# Nanobody substitutions against an HdeA/HdeB family protein

The target is an HdeA/HdeB family protein: MKRLIPLLLLLVVPPAFAEEQSAWQQQKCALYADAWSRALETVGPDDINYNFLASNENFIASGCMESAGICPRSNRERDIADLLTMVLMNEGAASTFAPFRC

The starting nanobody, numbered sequentially along its chain, is: QLQLVETGGGLVKPGGSLRLSCVVSGFTVSLYLMAWVRQAPGKELEWVSSIFSYFGQIYYEDSVKGRFTISTDNAKNTLYLQMSSLKPEDTAVYYCARGLSFTPGSISGLDHWGQGTQVTVSS

This is the structural model for those sequences.
């Protein structure tokens, strides 16, 4: 009986902000990663610089933590950046969650 | 630069068919909401059809359902509108446009436009 109450208090006491932010952060990152993978499959690798590829993969691997920015430089890279930003915003994320900055 | 160029318009009799093409450069059609919009003489712009190939989504305005077919050829970066069973009320300038949204019936969400191609349906 009393052990269930302490367990509930632990669920309330732990950094609930971190768990809640982590869950929403994880959801946004999963959405980003899925859209990234599908975009690459849709358009293929042409006109995509290795640095753009690696930076996106590193961003995803970090759990989509804010980075120094990923600068899309080719037409294909800008198209992918636009798509990923639209996908995130449609699900209620701020456009600034996306890492595309020059 | 982004460029959209419509072709395939012309004069056709009622009941006839035309295929409009929109050749795109500067961006990838499959990654955007693409639209056909028309303007009849003296009328407002009217959304006709949209396709978002990435999501497999296709939408039509009610008056063209079953008569018009929107498609893309992603290898040619080209958008199409196959028009069949054409009526005099289909007479308009037809524009190809790109959108930065998921809202298929919205004209205000379209950020780049072609110059248009004239379709005239007359006896």
């Amino acid at each position: 009986m009393k052990r269930l109450i302490p367990l509930l208090l632990l669920l309330v006491v732990p950094p609930a902000f971190a768990e809640e932010q982590s869950a929403w952060q994880q959801q946004k990152c999963a959405l980003y990663a899925d859209a990234w993978s599908r975009a690459l499959e849709t358009v293929g690798p042409d006109d995509i610089n290795y640095n753009f590829l690696a930076s996106n993969e590193n961003f995803i691997a970090s759990g989509c933590m804010e980075s120094a920015g990923i600068c899309p430089r080719s037409n294909r890279e800008r198209d992918i950046a636009d798509l990923l930003t639209m996908v995130l915003m449609n699900e209620g994320a701020a456009s600034t969650f996306a890492p595309f900055r020059c | 630069q982004l460029q959209l160029v419509e072709t395939g318009g012309g004069l056709v009799k009622p009941g006839g068919s035309l295929r409009l093409s929109c050749v795109v450069s500067g961006f990838t059609v499959s990654l955007y909401l693409m639209a056909w919009v028309r303007q009849a003489p003296g009328k407002e712009l009217e959304w006709v059809s949209s396709i978002f190939s990435y999501f497999g989504q296709i939408y039509y305005e009610d008056s063209v359902k079953g008569r018009f077919t929107i498609s893309t050829d992603n290898a040619k970066n080209t958008l199409y509108l196959q028009m069949s069973s054409l009526k005099p009320e289909d007479t308009a300038v037809y524009y190809c446009a790109r959108g930065l949204s998921f809202t298929p019936g919205s004209i205000s969400g379209l950020d780049h436009w072609g110059q248009g191609t004239q379709v005239t349906v007359s006896s």

All structures and outcomes described here are computed predictions rather than laboratory measurements.

## CDR1 and CDR2 against the target's helices

What does T28R do in the binder's CDR1, where threonine rests against target D79 and hydrogen bonds to it through both side chain and backbone? The substitution is predicted to be neutral, so the starting design remains the reference, the best design so far. R28 keeps the backbone bond and lies against the like-charged target R76. The side-chain bond disappears, along with some packing by binder Y54, L100 and F102, and the contacts do not explain why this costs so little.

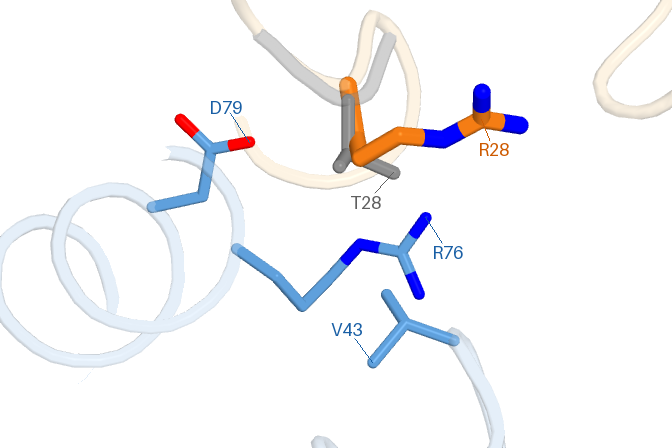
T28R near target V43, R76 and D79, with the old side chain in gray, the new one in orange and target residues in blue. In every panel, a dashed line is a polar contact in that particular model; the text counts only contacts that most of the models share.

In CDR2, binder Y54 sits against target R38, A39 and L83 and hydrogen bonds to the backbone of A35. How does Y54K fare? It comes out far behind in the prediction and is dropped. The variant cannot be placed reliably on the target. Lysine probably lacks the broad surface this patch needs, and its charge may be unwelcome beside R38.

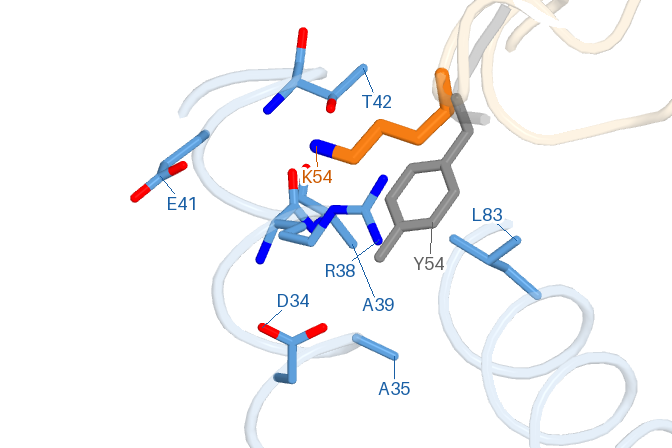
Y54K laid onto the reference pose, with target residues including A35, R38, A39 and L83.

Binder G26, in CDR1, only grazes target N75. Does giving it a side chain with G26Q matter? The modelled interaction stays about the same, and glycine is retained. Glutamine makes equally marginal contact with N75, suggesting that this position lies at the rim of the interface.

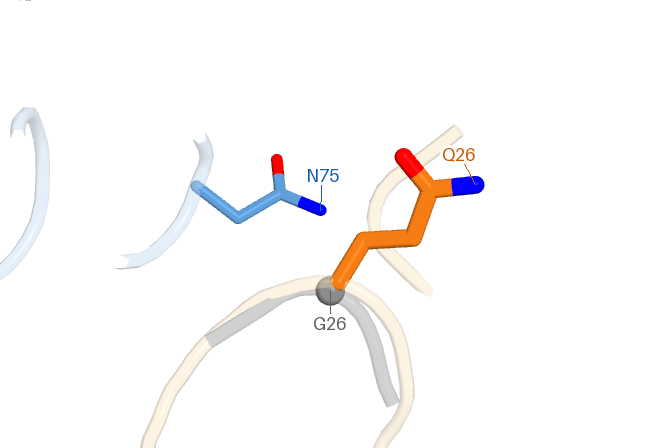
G26Q beside target N75.

What happens when F55W enlarges the CDR2 ring that leans on target V87? The variant comes out level in the prediction, leaving the reference unchanged. Tryptophan still meets V87 and finds no further partner, so its extra surface appears to go unused.

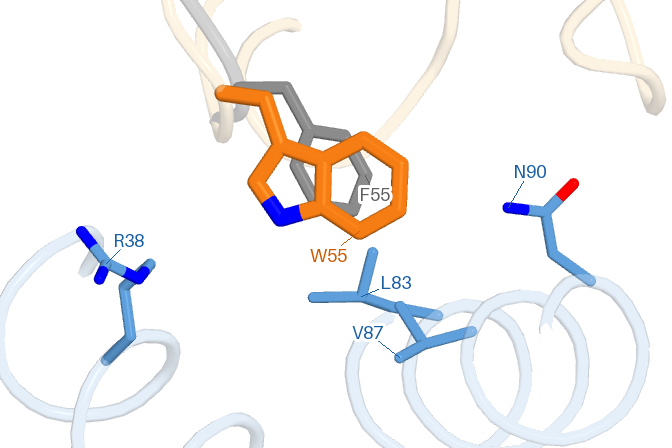
F55W with target R38, L83, V87 and N90.

Can another small polar residue, introduced by T28N, stand in for the binder threonine that bonds and packs with target D79? The predicted effect is neutral, and threonine stays. Asparagine holds only the backbone hydrogen bond to D79, which implies that threonine's side-chain contacts contribute little in this reference.

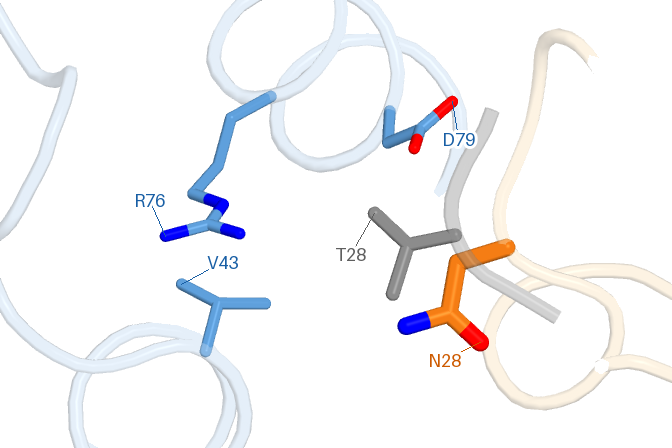
T28N with target V43, R76 and D79.

## The hydrophobic contacts

In CDR3, binder F102 covers target M86, V87 and N90. What follows when F102M trades its ring for a flexible chain? The substitution is predicted to improve binding, and this variant becomes the reference. In this model methionine packs only against N90, so the contacts do not account for the gain. A pliable nonpolar chain may simply fit the helix surface more easily.

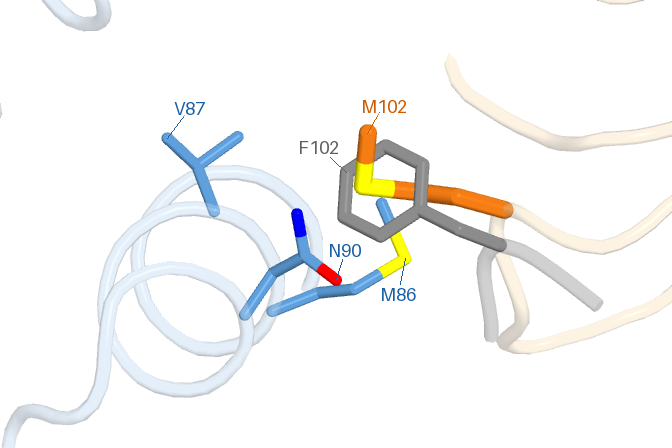
F102M with target M86, V87 and N90.

Binder F52, in CDR2, rests on target L83. Does F52I, which keeps the position hydrophobic, serve as well? The modelled interaction gets weaker, and phenylalanine is kept. Isoleucine makes no lasting contact with the target, probably because its shorter, branched side chain cannot reach L83.

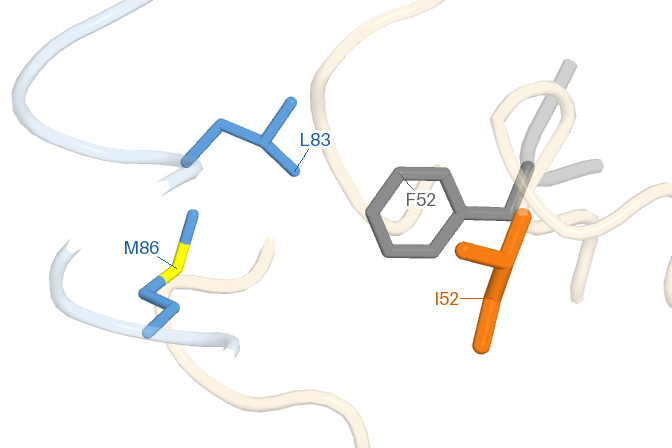
F52I near target L83 and M86.

How does the target respond to L31Y, at a CDR1 leucine nestled against its V43, D79 and I80? This substitution is predicted to destabilize the complex severely and is set aside. No dependable binding arrangement emerges. A likely reason is that the space between the target's helices suits leucine but cannot take a long ring with a polar tip.

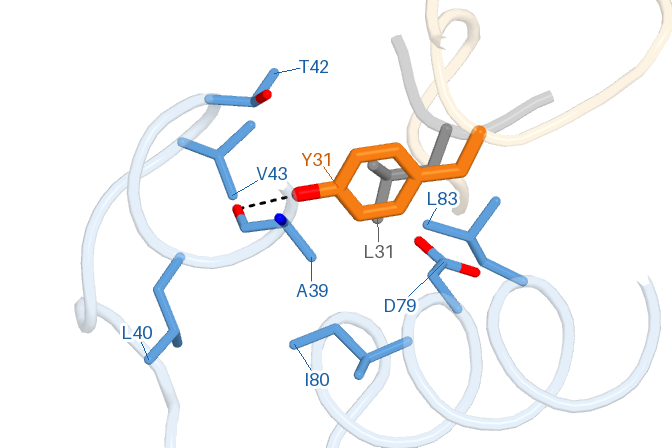
L31Y among target residues including T42, V43, D79 and I80.

## Around target D79, D82 and L83

Binder F27, in CDR1, merely brushes target D79. Can F27M make a difference there? It comes out ahead in the prediction and joins F102M in the reference. Methionine is just as peripheral to D79, but binder L100 in CDR3 now packs against target D82. The benefit may therefore be indirect, arising from how the loops settle.

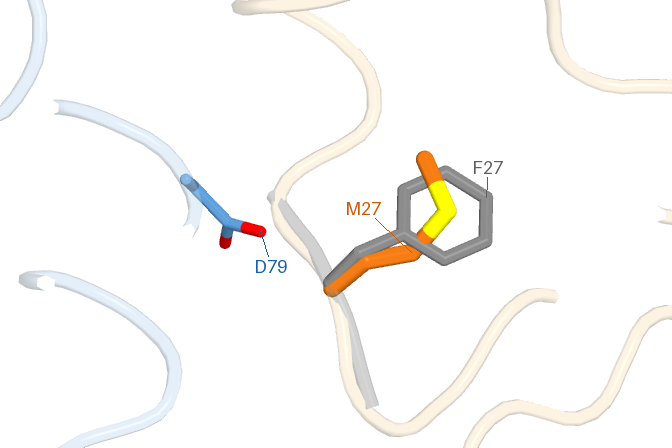
F27M beside target D79.

In this reference, binder T28 hydrogen bonds to target R76 as well as D79. What comes of T28V, which swaps its hydroxyl for a methyl group? The swap is predicted to be deleterious and is not kept. Valine retains the backbone bond to D79 and touches target V43, R76 and D79, while binder L31 loses target I80 and binder Y54 loses target A39. The new packing apparently cannot repay these losses and the missing side-chain hydrogen bonds.

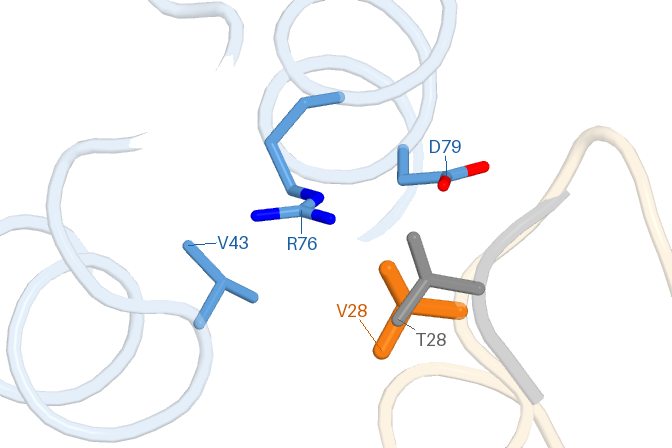
T28V with target V43, R76 and D79.

Binder Y32, also in CDR1, hydrogen bonds to target D79 and D82 and lies against both, as well as M86. Does Y32R suit these acidic neighbours? It is predicted to impair binding, so tyrosine remains. Arginine forms a salt bridge with D82 but gives up tyrosine's other contacts, and binder L100 parts from D82. Although binder L31 gains target T42 and binder F52 gains target M86, a charge pair seems a poor exchange for a ring that both packs and bonds.

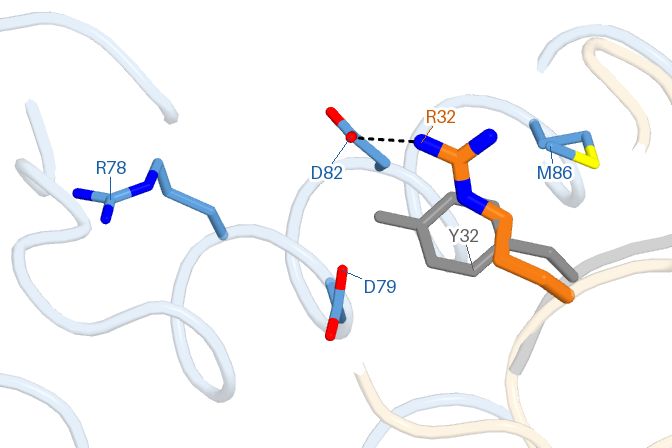
Y32R with target R78, D79, D82 and M86.

With M27 now in the binder, what does F52I do to the position that still rests on target L83? The modelled interaction gets much weaker, and the reference stands. Isoleucine again finds no stable partner, and contact regained between binder F55 and target V87 does not compensate. Both trials of this substitution suggest that the ring's reach matters.

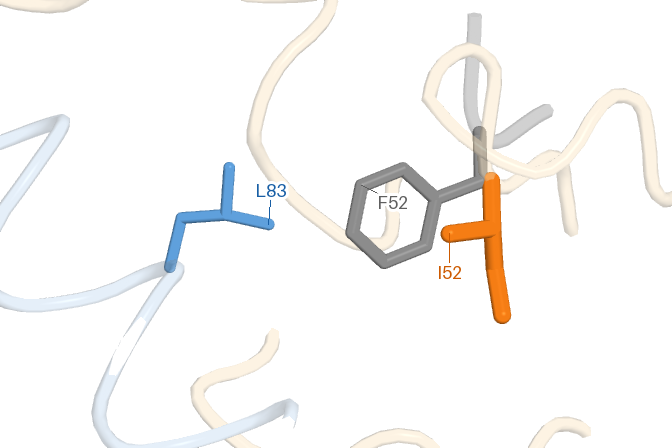
F52I beside target L83.

Binder M27 has only glancing contact with target D79. How does a polar ring do there in M27H? The variant comes out behind in the prediction and is discarded. Histidine skims D79 much as methionine does, so target contacts offer no explanation.

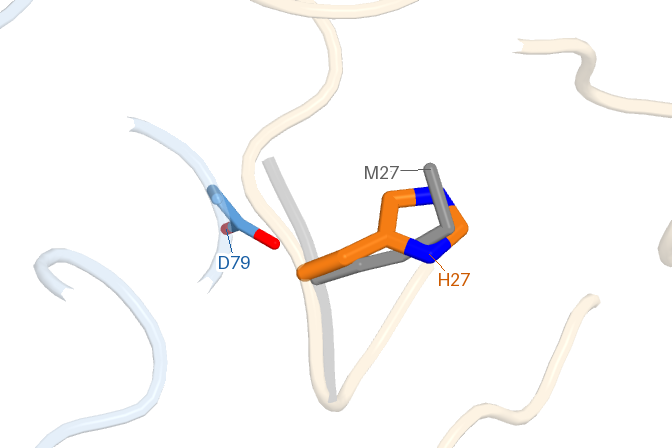
M27H beside target D79.

What if T28H puts that same ring in place of the binder threonine bonded to target R76 and D79? The substitution is predicted to destabilize the complex, and threonine is retained. Histidine touches target V43 and preserves the backbone bond to D79, but makes no side-chain hydrogen bonds. Threonine's bond to R76, absent from the starting design, may explain why replacing it costs more now than in the T28R and T28N trials.

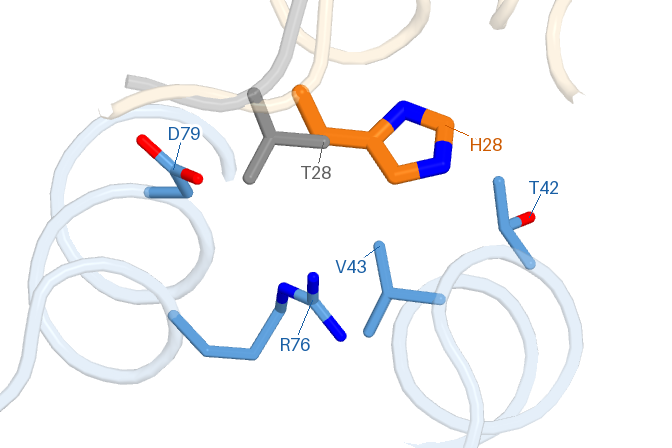
T28H with target T42, V43, R76 and D79.

Does M27Y, a larger aromatic where the binder's methionine grazes target D79, change the picture? Tyrosine is predicted to be deleterious, so methionine stays. Contact with D79 remains faint, and binder L100 no longer meets target D82. Phenylalanine, histidine and tyrosine all trail methionine here, which suggests that the loop accommodates a flexible chain better than a ring.

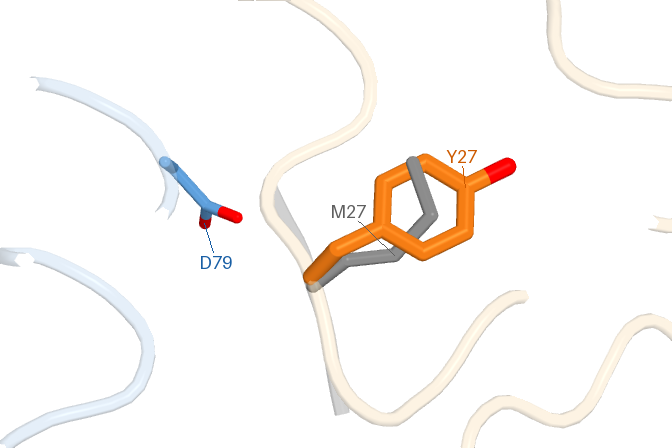
M27Y beside target D79.

At the base of CDR3, binder R98 hardly reaches target D82. What is the effect of R98H? It is predicted to impair binding greatly and is not carried forward. The variant has no well-defined placement on the target. So slight a contact cannot explain this, but arginine may support the loop's shape or complement the acidic surface nearby.

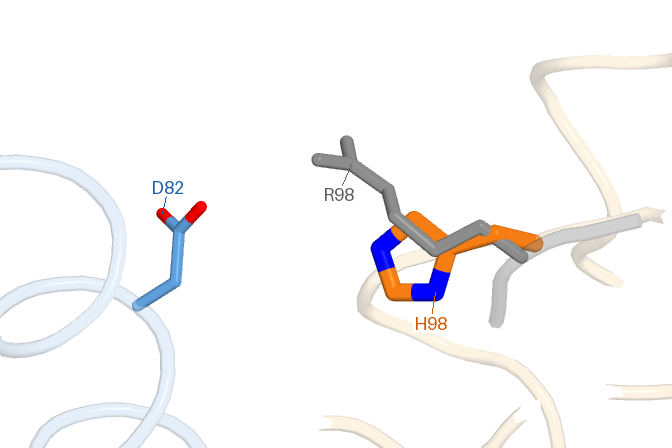
R98H laid onto the reference pose, near target D82.

## Along the target helix from A35 to V43

Binder L31 lies against target V43, D79 and I80. How does the smaller, charged side chain of L31D fare? It falls far behind in the prediction, and leucine is kept. The model gives no trustworthy bound arrangement. Aspartate would probably bury a charge among nonpolar residues and repel D79. Taken with L31Y, this points to a site that is selective for both size and hydrophobicity.

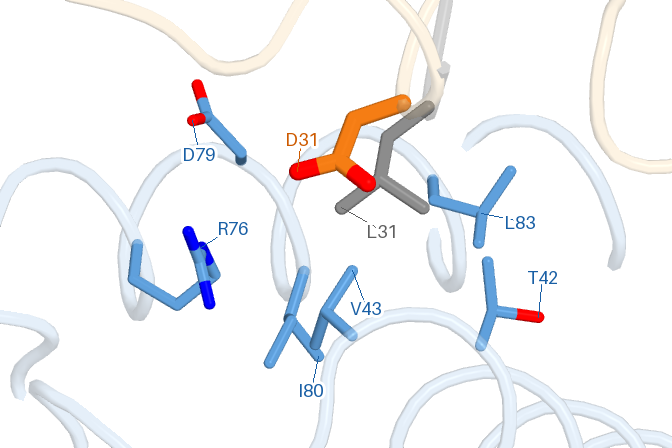
L31D laid onto the reference pose, with target residues including V43, D79 and I80.

Binder Y54 packs with target R38, A39 and L83, hydrogen bonds to the backbone of A35, and in this reference bonds to R38 through its own backbone. What happens when Y54F removes its hydroxyl? The substitution is predicted to stabilize the complex and enters the reference. The hydrogen bonds vanish, but the ring keeps its packing partners and adds target T42, while binder F55 gains target L83 and V87. Freed of the hydroxyl, the ring probably settles more snugly. Alongside Y54K, this suggests that nonpolar surface is what counts here.

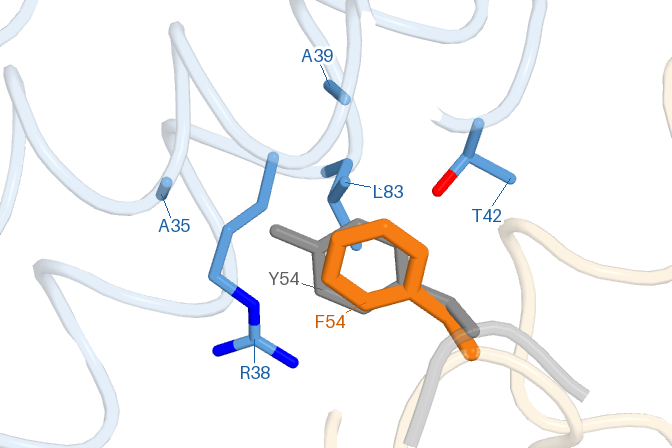
Y54F with target A35, R38, A39, T42 and L83.

## The whole interface

The best design overall carries F27M, Y54F and F102M. It comes out far ahead of the starting design in the prediction, with a confidently modelled interface.

Its sequence is: QLQLVETGGGLVKPGGSLRLSCVVSGMTVSLYLMAWVRQAPGKELEWVSSIFSFFGQIYYEDSVKGRFTISTDNAKNTLYLQMSSLKPEDTAVYYCARGLSMTPGSISGLDHWGQGTQVTVSS

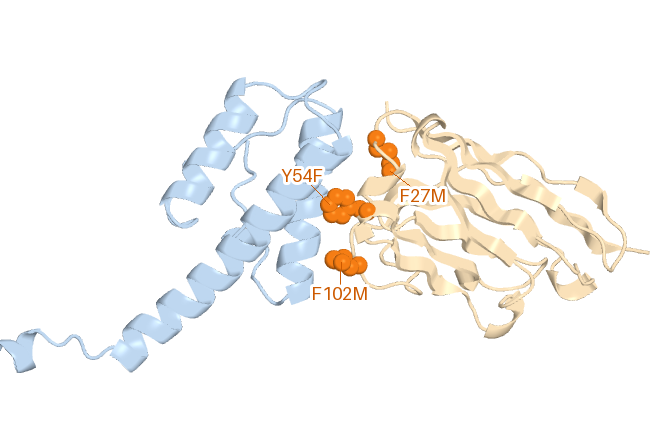
The final complex, with the target in pale blue, the binder in pale orange and the side chains changed by F27M, Y54F and F102M as orange spheres.

Against this target, the predictions favor a binder that covers the nonpolar faces of the helices with well-fitted hydrophobic side chains. That means leucine at binder position 31 against target V43, a ring at 52 that reaches L83, and phenylalanine at 54 across R38, A39, T42 and L83. Phenylalanine or tryptophan serves at 55 beside target V87, and methionine is preferred to phenylalanine at 102, where it meets target M86, V87 and N90 in the final model.

Around target R76, D79 and D82, the predictions favor uncharged hydrogen-bonding residues, namely binder T28 and Y32. They also favor methionine at binder position 27 and arginine at 98, although both scarcely contact the target. They argue against charges at 31 or 54, a bulky ring at 31, rings at 27, a shorter side chain at 52, valine or histidine at 28, and trading the ring at 32 for a salt bridge.